Target, the copper chaperone CopZ from Micrococcales: MTTVTTLNVTGMTCGHCASAVTSELKALDDVQDVSVELHAGGTSRVAVVSKLPLTEAPLRDAVDEAGYAVESVEVLENAVAAESSAQAPARQATHTLPIVEK

Starting design, an 86-residue minibinder: SPSLPFQIIIVLIILKAIYKAIDPKNPEKRKKLSPEEKEDVEKLIDRADDLRDRAKKAGVSPKIQRRAEKMKKKQDKVKKALKEMQ

The site on CopZ combines a strand surface, including Asp33, Ser35, Glu37, Ala47 and Val49, with a helix carrying Val80, Glu83 and Ser84. The binder's first helix spans both, its second meets the target helix, and its third reaches target Ser35. All structures and binding changes described here are a computational model's predictions, not experimental observations.

## Round 1: position 9

The binder takes leucine in place of Ile9, which rests against target Glu37. The mutation is predicted to be neutral, so the starting design remains the template, the running best on which mutations are made. Leucine extends to target Ser35 and Val36 as well, with no evident benefit.

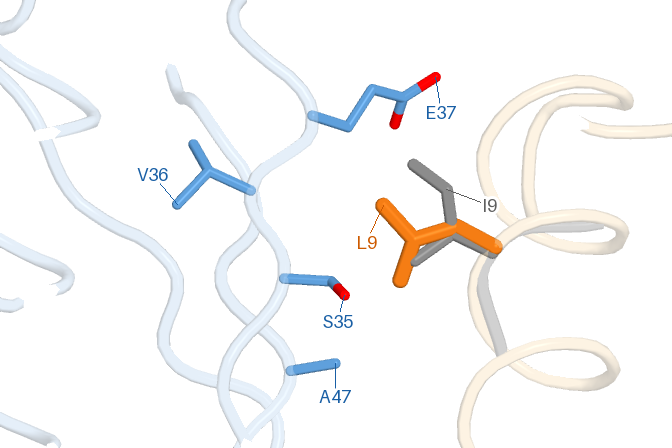
Leucine in place of Ile9 near target Ser35, Val36 and Glu37, with the old side chain gray, the new one orange and target residues blue. In every panel, a dashed line is a polar contact in that particular model; some don't hold up in repeat predictions, and the text doesn't count them.

## Round 2: positions 13 and 84

Leucine in place of Ile13 comes with lysine in place of Glu84. Ile13 lies against target Asp33, Val34, Ser35 and Val49, while Glu84 has no lasting target contact. The pair ranks higher and becomes the template. Leu13 exchanges target Val34 for Ala47, and Lys84 stays off the interface. Leucine may fit the strands better, though its effect is not isolated.

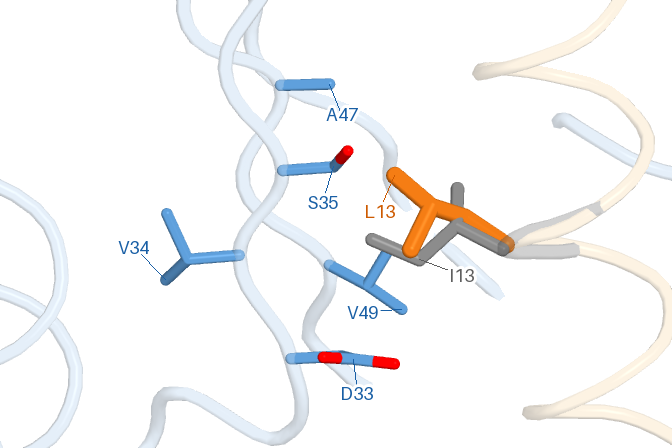
Leucine in place of Ile13 among target Asp33, Val34, Ser35, Ala47 and Val49.

## Round 3: positions 43 and 44

The binder's second helix receives methionine in place of Lys43 and phenylalanine in place of Leu44, which touch target Ser84 and Glu83 respectively. Together they are predicted to be deleterious. Met43 only grazes Ser84. Phe44 meets target Val80, Glu83 and Ser84, but binder Ile10 loses Glu83 and binder Ile14 loses Val80, suggesting that the ring crowds the first helix.

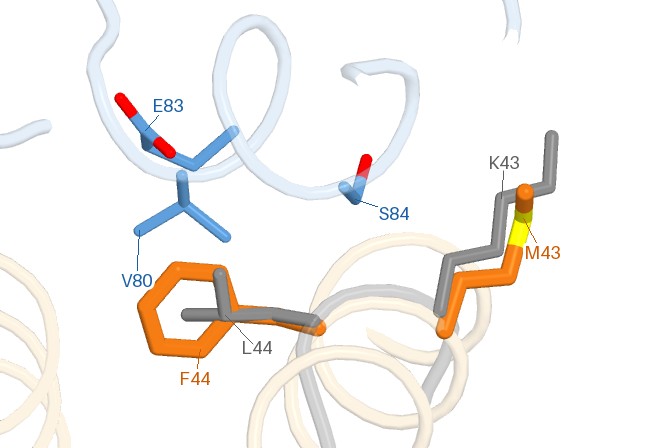
Phenylalanine in place of Leu44 and methionine in place of Lys43, beside target Val80, Glu83 and Ser84.

## Round 4: positions 10 and 67

This round puts serine in place of Ile10, which touches target Glu83, and tryptophan in place of Arg67, which hydrogen-bonds to the backbone of target Val36. The design ranks lower. Each new side chain merely brushes its predecessor's partner, although binder Ile9 gains target Ser35. Lost nonpolar packing, the missing hydrogen bond or both could be responsible.

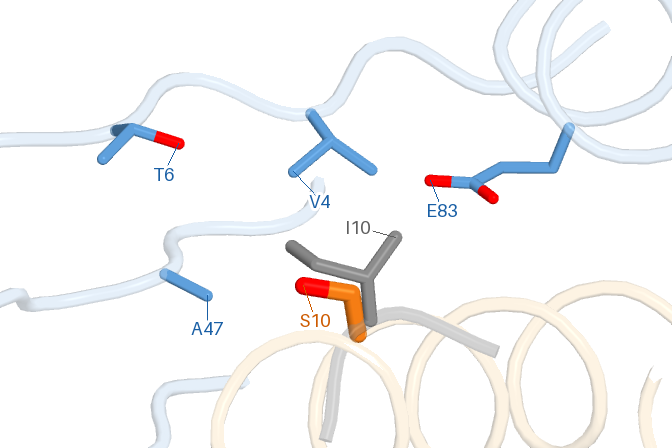
Serine in place of Ile10, with target Val4, Thr6, Ala47 and Glu83.

## Round 5: position 37

Lysine goes in place of the binder's own Glu37, which lightly touches target Met1. The ranking hardly moves, and the template stands. Lys37 finds no stable partner, and binder Lys31 also loses Met1, so contact with the target's N-terminus probably matters little.

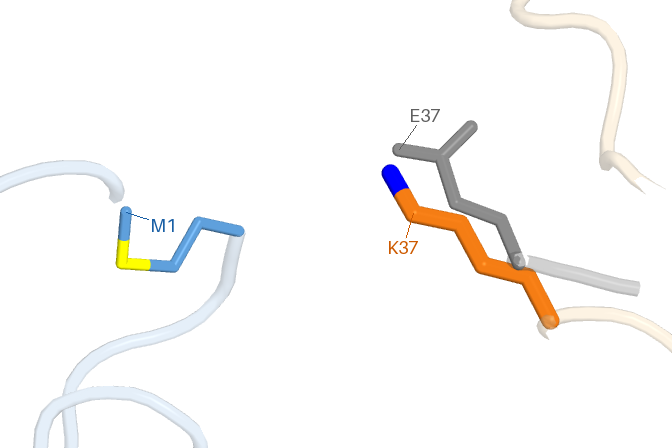
Lysine in place of binder Glu37, near target Met1.

## Round 6: positions 43 and 67

Arginine in place of Lys43, a neighbor of target Ser84, is paired with leucine in place of Arg67, which bonds to the target's Val36 backbone. The predicted effect is neutral, and neither is kept. Arg43 preserves the Ser84 contact, while Leu67 leaves the interface. The hydrogen bond seems dispensable, unless Arg43 offsets its loss.

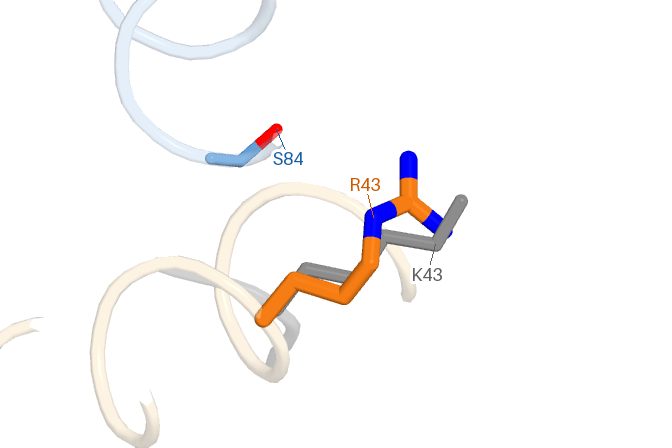
Arginine in place of Lys43, beside target Ser84.

## Round 7: position 64

The binder's third helix takes threonine in place of Ile64, a residue with no persistent target contact. This is predicted to stabilize the complex and joins the template. Thr64 also stays off the target, but binder Arg67 regains a hydrogen bond to target Ser35. The smaller, polar side chain may let its helix settle more favorably.

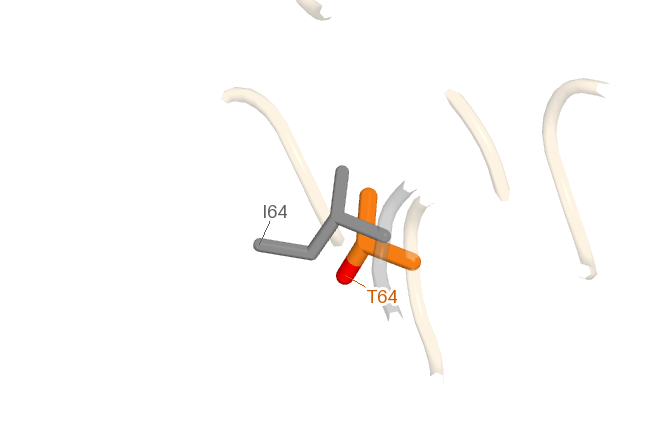
Threonine in place of Ile64, with no target residue close enough to draw.

## Round 8: position 16

Phenylalanine is tried in place of Lys16, which forms a salt bridge with target Asp33. The design ranks far lower. The ring scarcely reaches Asp33 and cannot pair with its negative charge, so the lost salt bridge is the likely cause.

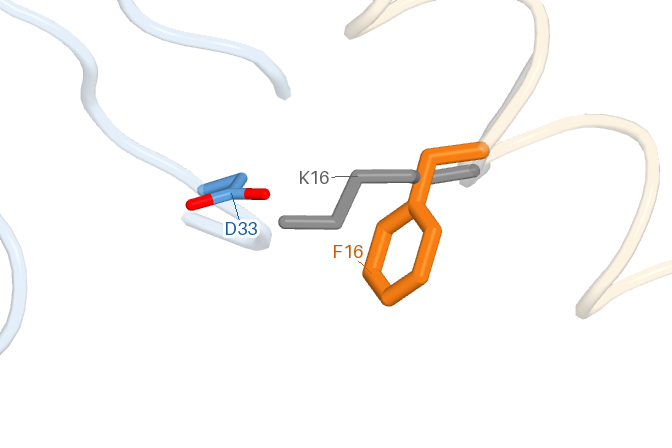
Phenylalanine in place of Lys16, near target Asp33.

## Round 9: positions 13 and 40

Phenylalanine in place of Leu13 accompanies glutamate in place of Asp40. Leu13 sits against target Asp33, Ser35, Ala47 and Val49, and Asp40 against target Ala81. The combination is predicted to be strongly deleterious. Glu40 keeps Ala81, but Phe13 trades Ala47 for target Val34. Binder Ile9 loses target Glu37, and binder Arg67 loses its hydrogen bonds to the target. The ring may be too bulky for close packing along the strands.

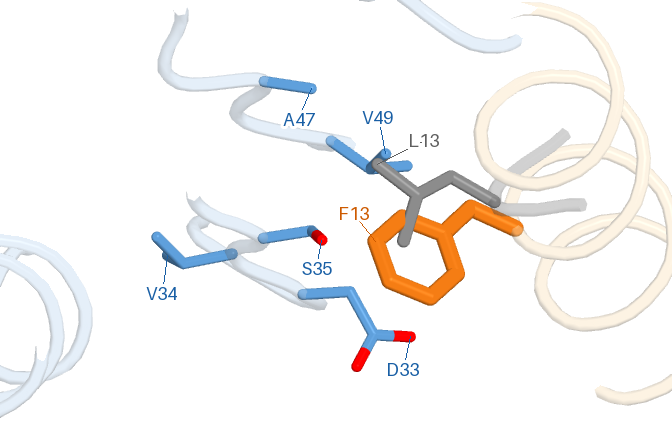
Phenylalanine in place of Leu13 among target Asp33, Val34, Ser35, Ala47 and Val49.

## Round 10: positions 44 and 64

Phenylalanine returns in place of Leu44, which touches target Glu83, now with glutamine in place of Thr64, outside the interface. The model predicts a large destabilization of the complex. Phe44 retains Glu83, but binder Ile10 and Ile14 lose it, and Ile14 also loses target Val80. This resembles the apparent crowding in round 3. Gln64 makes no lasting target contact, yet giving up threonine may add to the cost.

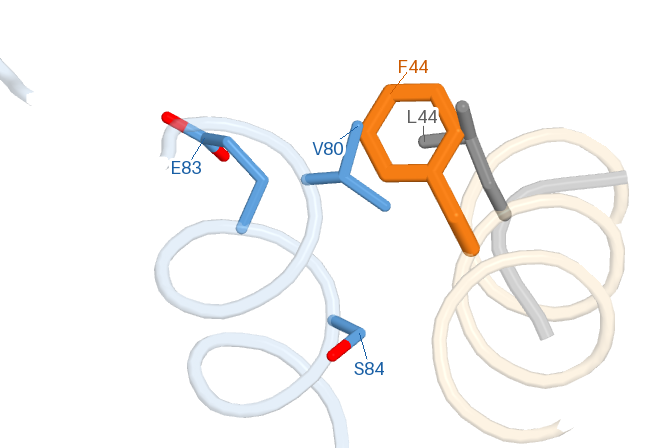
Phenylalanine in place of Leu44, with target Val80, Glu83 and Ser84.

## Round 11: positions 17 and 44

The mutations are valine in place of Ala17, which grazes target Thr2, Gln32 and Val49, and isoleucine in place of Leu44, which meets target Glu83. This design ranks much lower. Val17 settles against Thr2, and Ile44 adds target Ser84. Binder Phe6 gains target Val46 and binder Asp40 gains Ser84, but binder Ile14 loses target Val4. Both new side chains branch near the backbone, which may fit these helices poorly.

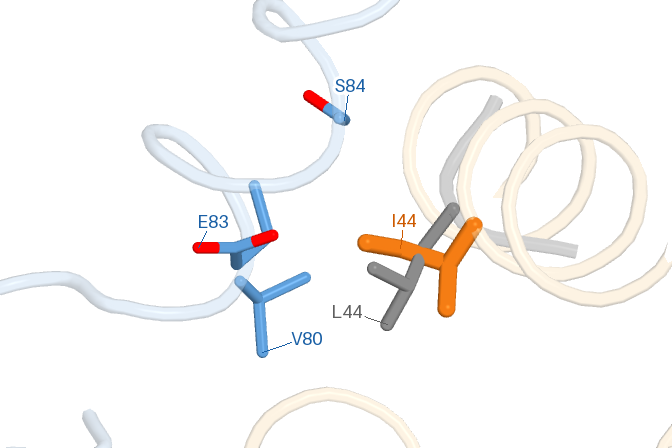
Isoleucine in place of Leu44, with target Val80, Glu83 and Ser84.

## Round 12: positions 1 and 67

Leucine goes in place of Ser1, which brushes target Arg45, and glutamate in place of Arg67, which hydrogen-bonds to target Ser35 and the Val36 backbone. The pair is predicted to be highly deleterious. Neither new residue holds on to the target. Since leucine at 67 is tolerated in round 6, lost bonds alone seem insufficient. Repulsion from the acidic target strand is plausible, though Leu1 may contribute.

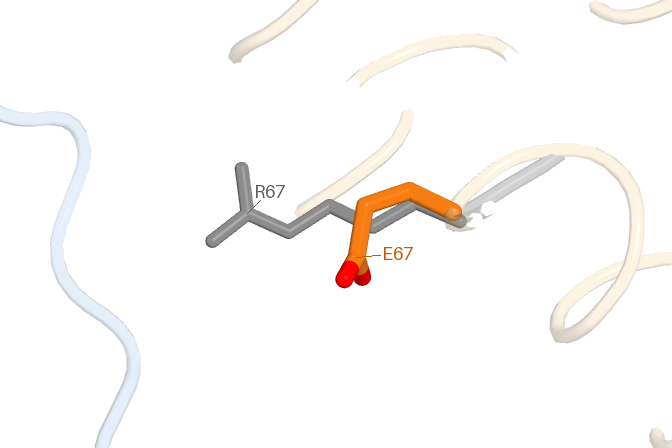
Glutamate in place of Arg67, with the old binder laid onto the new pose and no target residue close enough to draw.

## Round 13: positions 10 and 74

Valine in place of Ile10, which rests on target Glu83, comes with tyrosine in place of Lys74, which lacks a steady target partner. The change is predicted to be beneficial, and both enter the template. Val10 keeps Glu83, Tyr74 stays off the interface, and binder Phe6 gains target Val46. A smaller nonpolar residue may seat the first helix better, but an indirect effect of tyrosine is also possible.

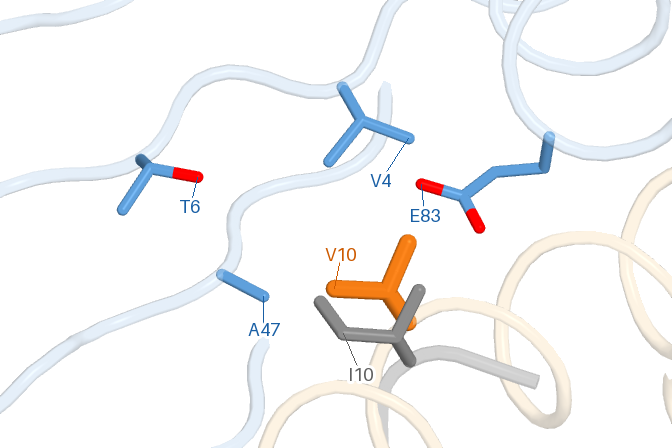
Valine in place of Ile10, with target Val4, Thr6, Ala47 and Glu83.

## Round 14: position 21

The binder's first helix receives leucine in place of Ala21, which makes no regular target contact. The result ranks far below the template. Leu21 reaches target Met1 and Lys51, and the pose shifts. Binder Pro2, Ser3 and Phe6 make new contacts, but Phe6 loses target Thr6 and Val46, and binder Ile9 loses target Glu37. The added bulk probably levers the helix out of position.

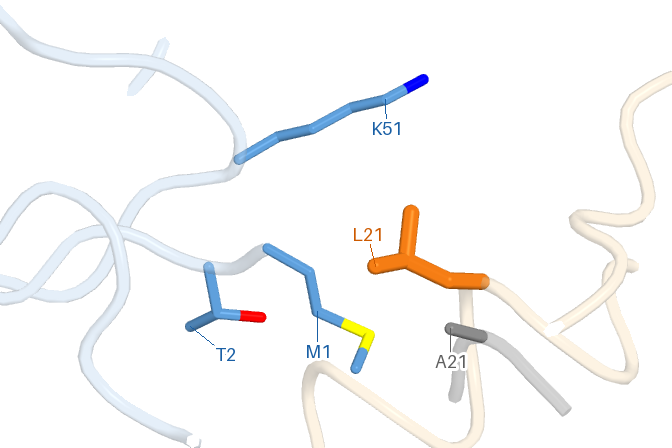
Leucine in place of Ala21, near target Met1, Thr2 and Lys51.

## Round 15: position 21 again

Isoleucine is tried in place of the same noncontacting Ala21. It is predicted to destabilize the complex greatly. Ile21 only skims target Met1 and Thr2, yet the pose shifts, with the same gains and losses elsewhere as for leucine. That points to size more than shape as the problem.

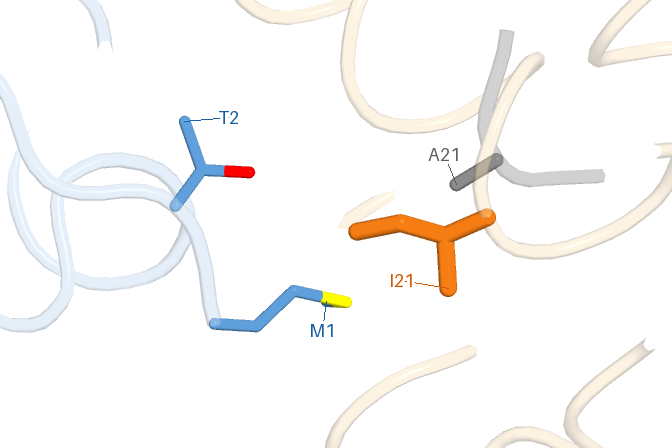
Isoleucine in place of Ala21, near target Met1 and Thr2.

## Round 16: positions 13 and 64

Isoleucine returns in place of both Leu13, which contacts target Asp33, Ser35, Ala47 and Val49, and Thr64, which lies off the interface. The design ranks much lower. Ile13 gains target Val34 but loses Ser35 and Ala47. Binder Phe6 loses target Val46, and binder Arg67 its bond to Ser35. The result mirrors rounds 2 and 7, though it cannot divide the cost between the two positions.

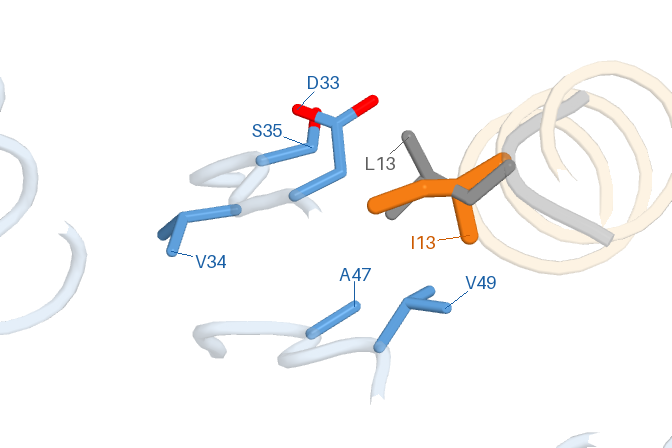
Isoleucine in place of Leu13 among target Asp33, Val34, Ser35, Ala47 and Val49.

## Round 17: positions 9 and 17

Methionine in place of Ile9, which lies on target Glu37, is combined with glutamine in place of Ala17, which lightly touches target Thr2 and Val49. The predicted effect is deleterious. Met9 spans target Ser35 to Glu37, and Gln17 meets Val49. Binder Phe6 gains a backbone hydrogen bond to target Glu37 but stops packing against it, Val46 and Ala47. The longer side chains may win their contacts at Phe6's expense.

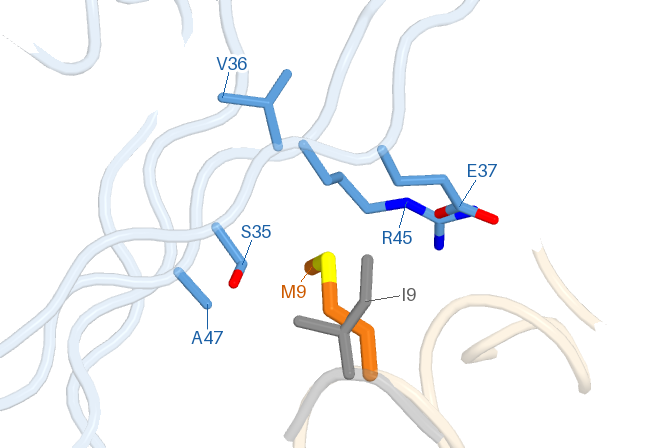
Methionine in place of Ile9, with target Ser35, Val36, Glu37, Arg45 and Ala47.

## Round 18: position 41

Phenylalanine goes in place of Val41, which just reaches target Val80. The design ranks about level with the template, which is retained. The ring makes fuller contact with Val80, so there appears to be room here but little to gain.

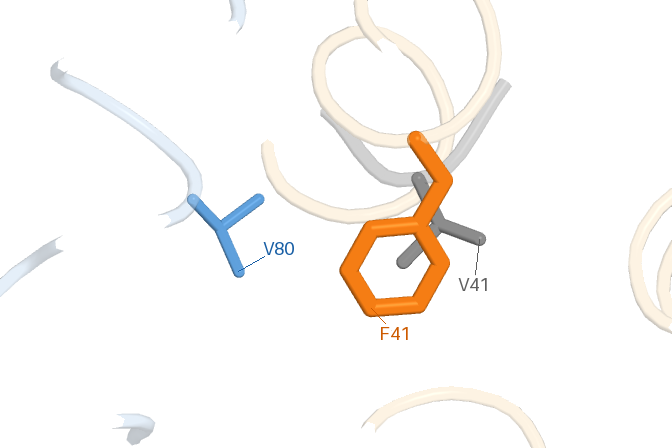
Phenylalanine in place of Val41, beside target Val80.

## The resulting design

The best design overall comes from round 13: SPSLPFQIIVVLLILKAIYKAIDPKNPEKRKKLSPEEKEDVEKLIDRADDLRDRAKKAGVSPKTQRRAEKMKKYQDKVKKALKKMQ

It carries Val10, Leu13, Thr64, Tyr74 and Lys84, ranks far higher than the start, and has a confidently predicted interface.

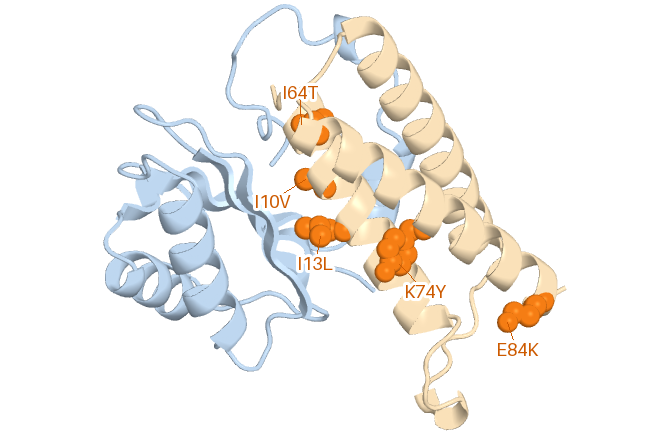
The whole final complex, with the target pale blue, the binder pale orange and side chains that differ from the start as orange spheres.

## What CopZ wants from a binder

The predictions favor a closely fitted, nonpolar face on the binder's first helix. Phe6, Ile9 and Leu13 cover the target strands, while Val10, Ile14 and Ile18 meet the target helix. Positive side chains complement the target's acids, with binder Lys16 pairing with Asp33 and binder Arg47 with Glu83. Phe6, Ile14, Ile18 and Arg47 are never mutated, so their roles rest on modelled contacts alone. Off the interface, threonine is favored over isoleucine at binder position 64.

Extra contact from bigger side chains does not improve the ranking. The clearest things to avoid in the binder are enlarging Ala21 and trading Lys16 for an uncharged ring. Paired mutations suggest, less firmly, keeping leucine at 13 and 44, alanine at 17 and a compact nonpolar residue at 10, and avoiding negative charge at 67.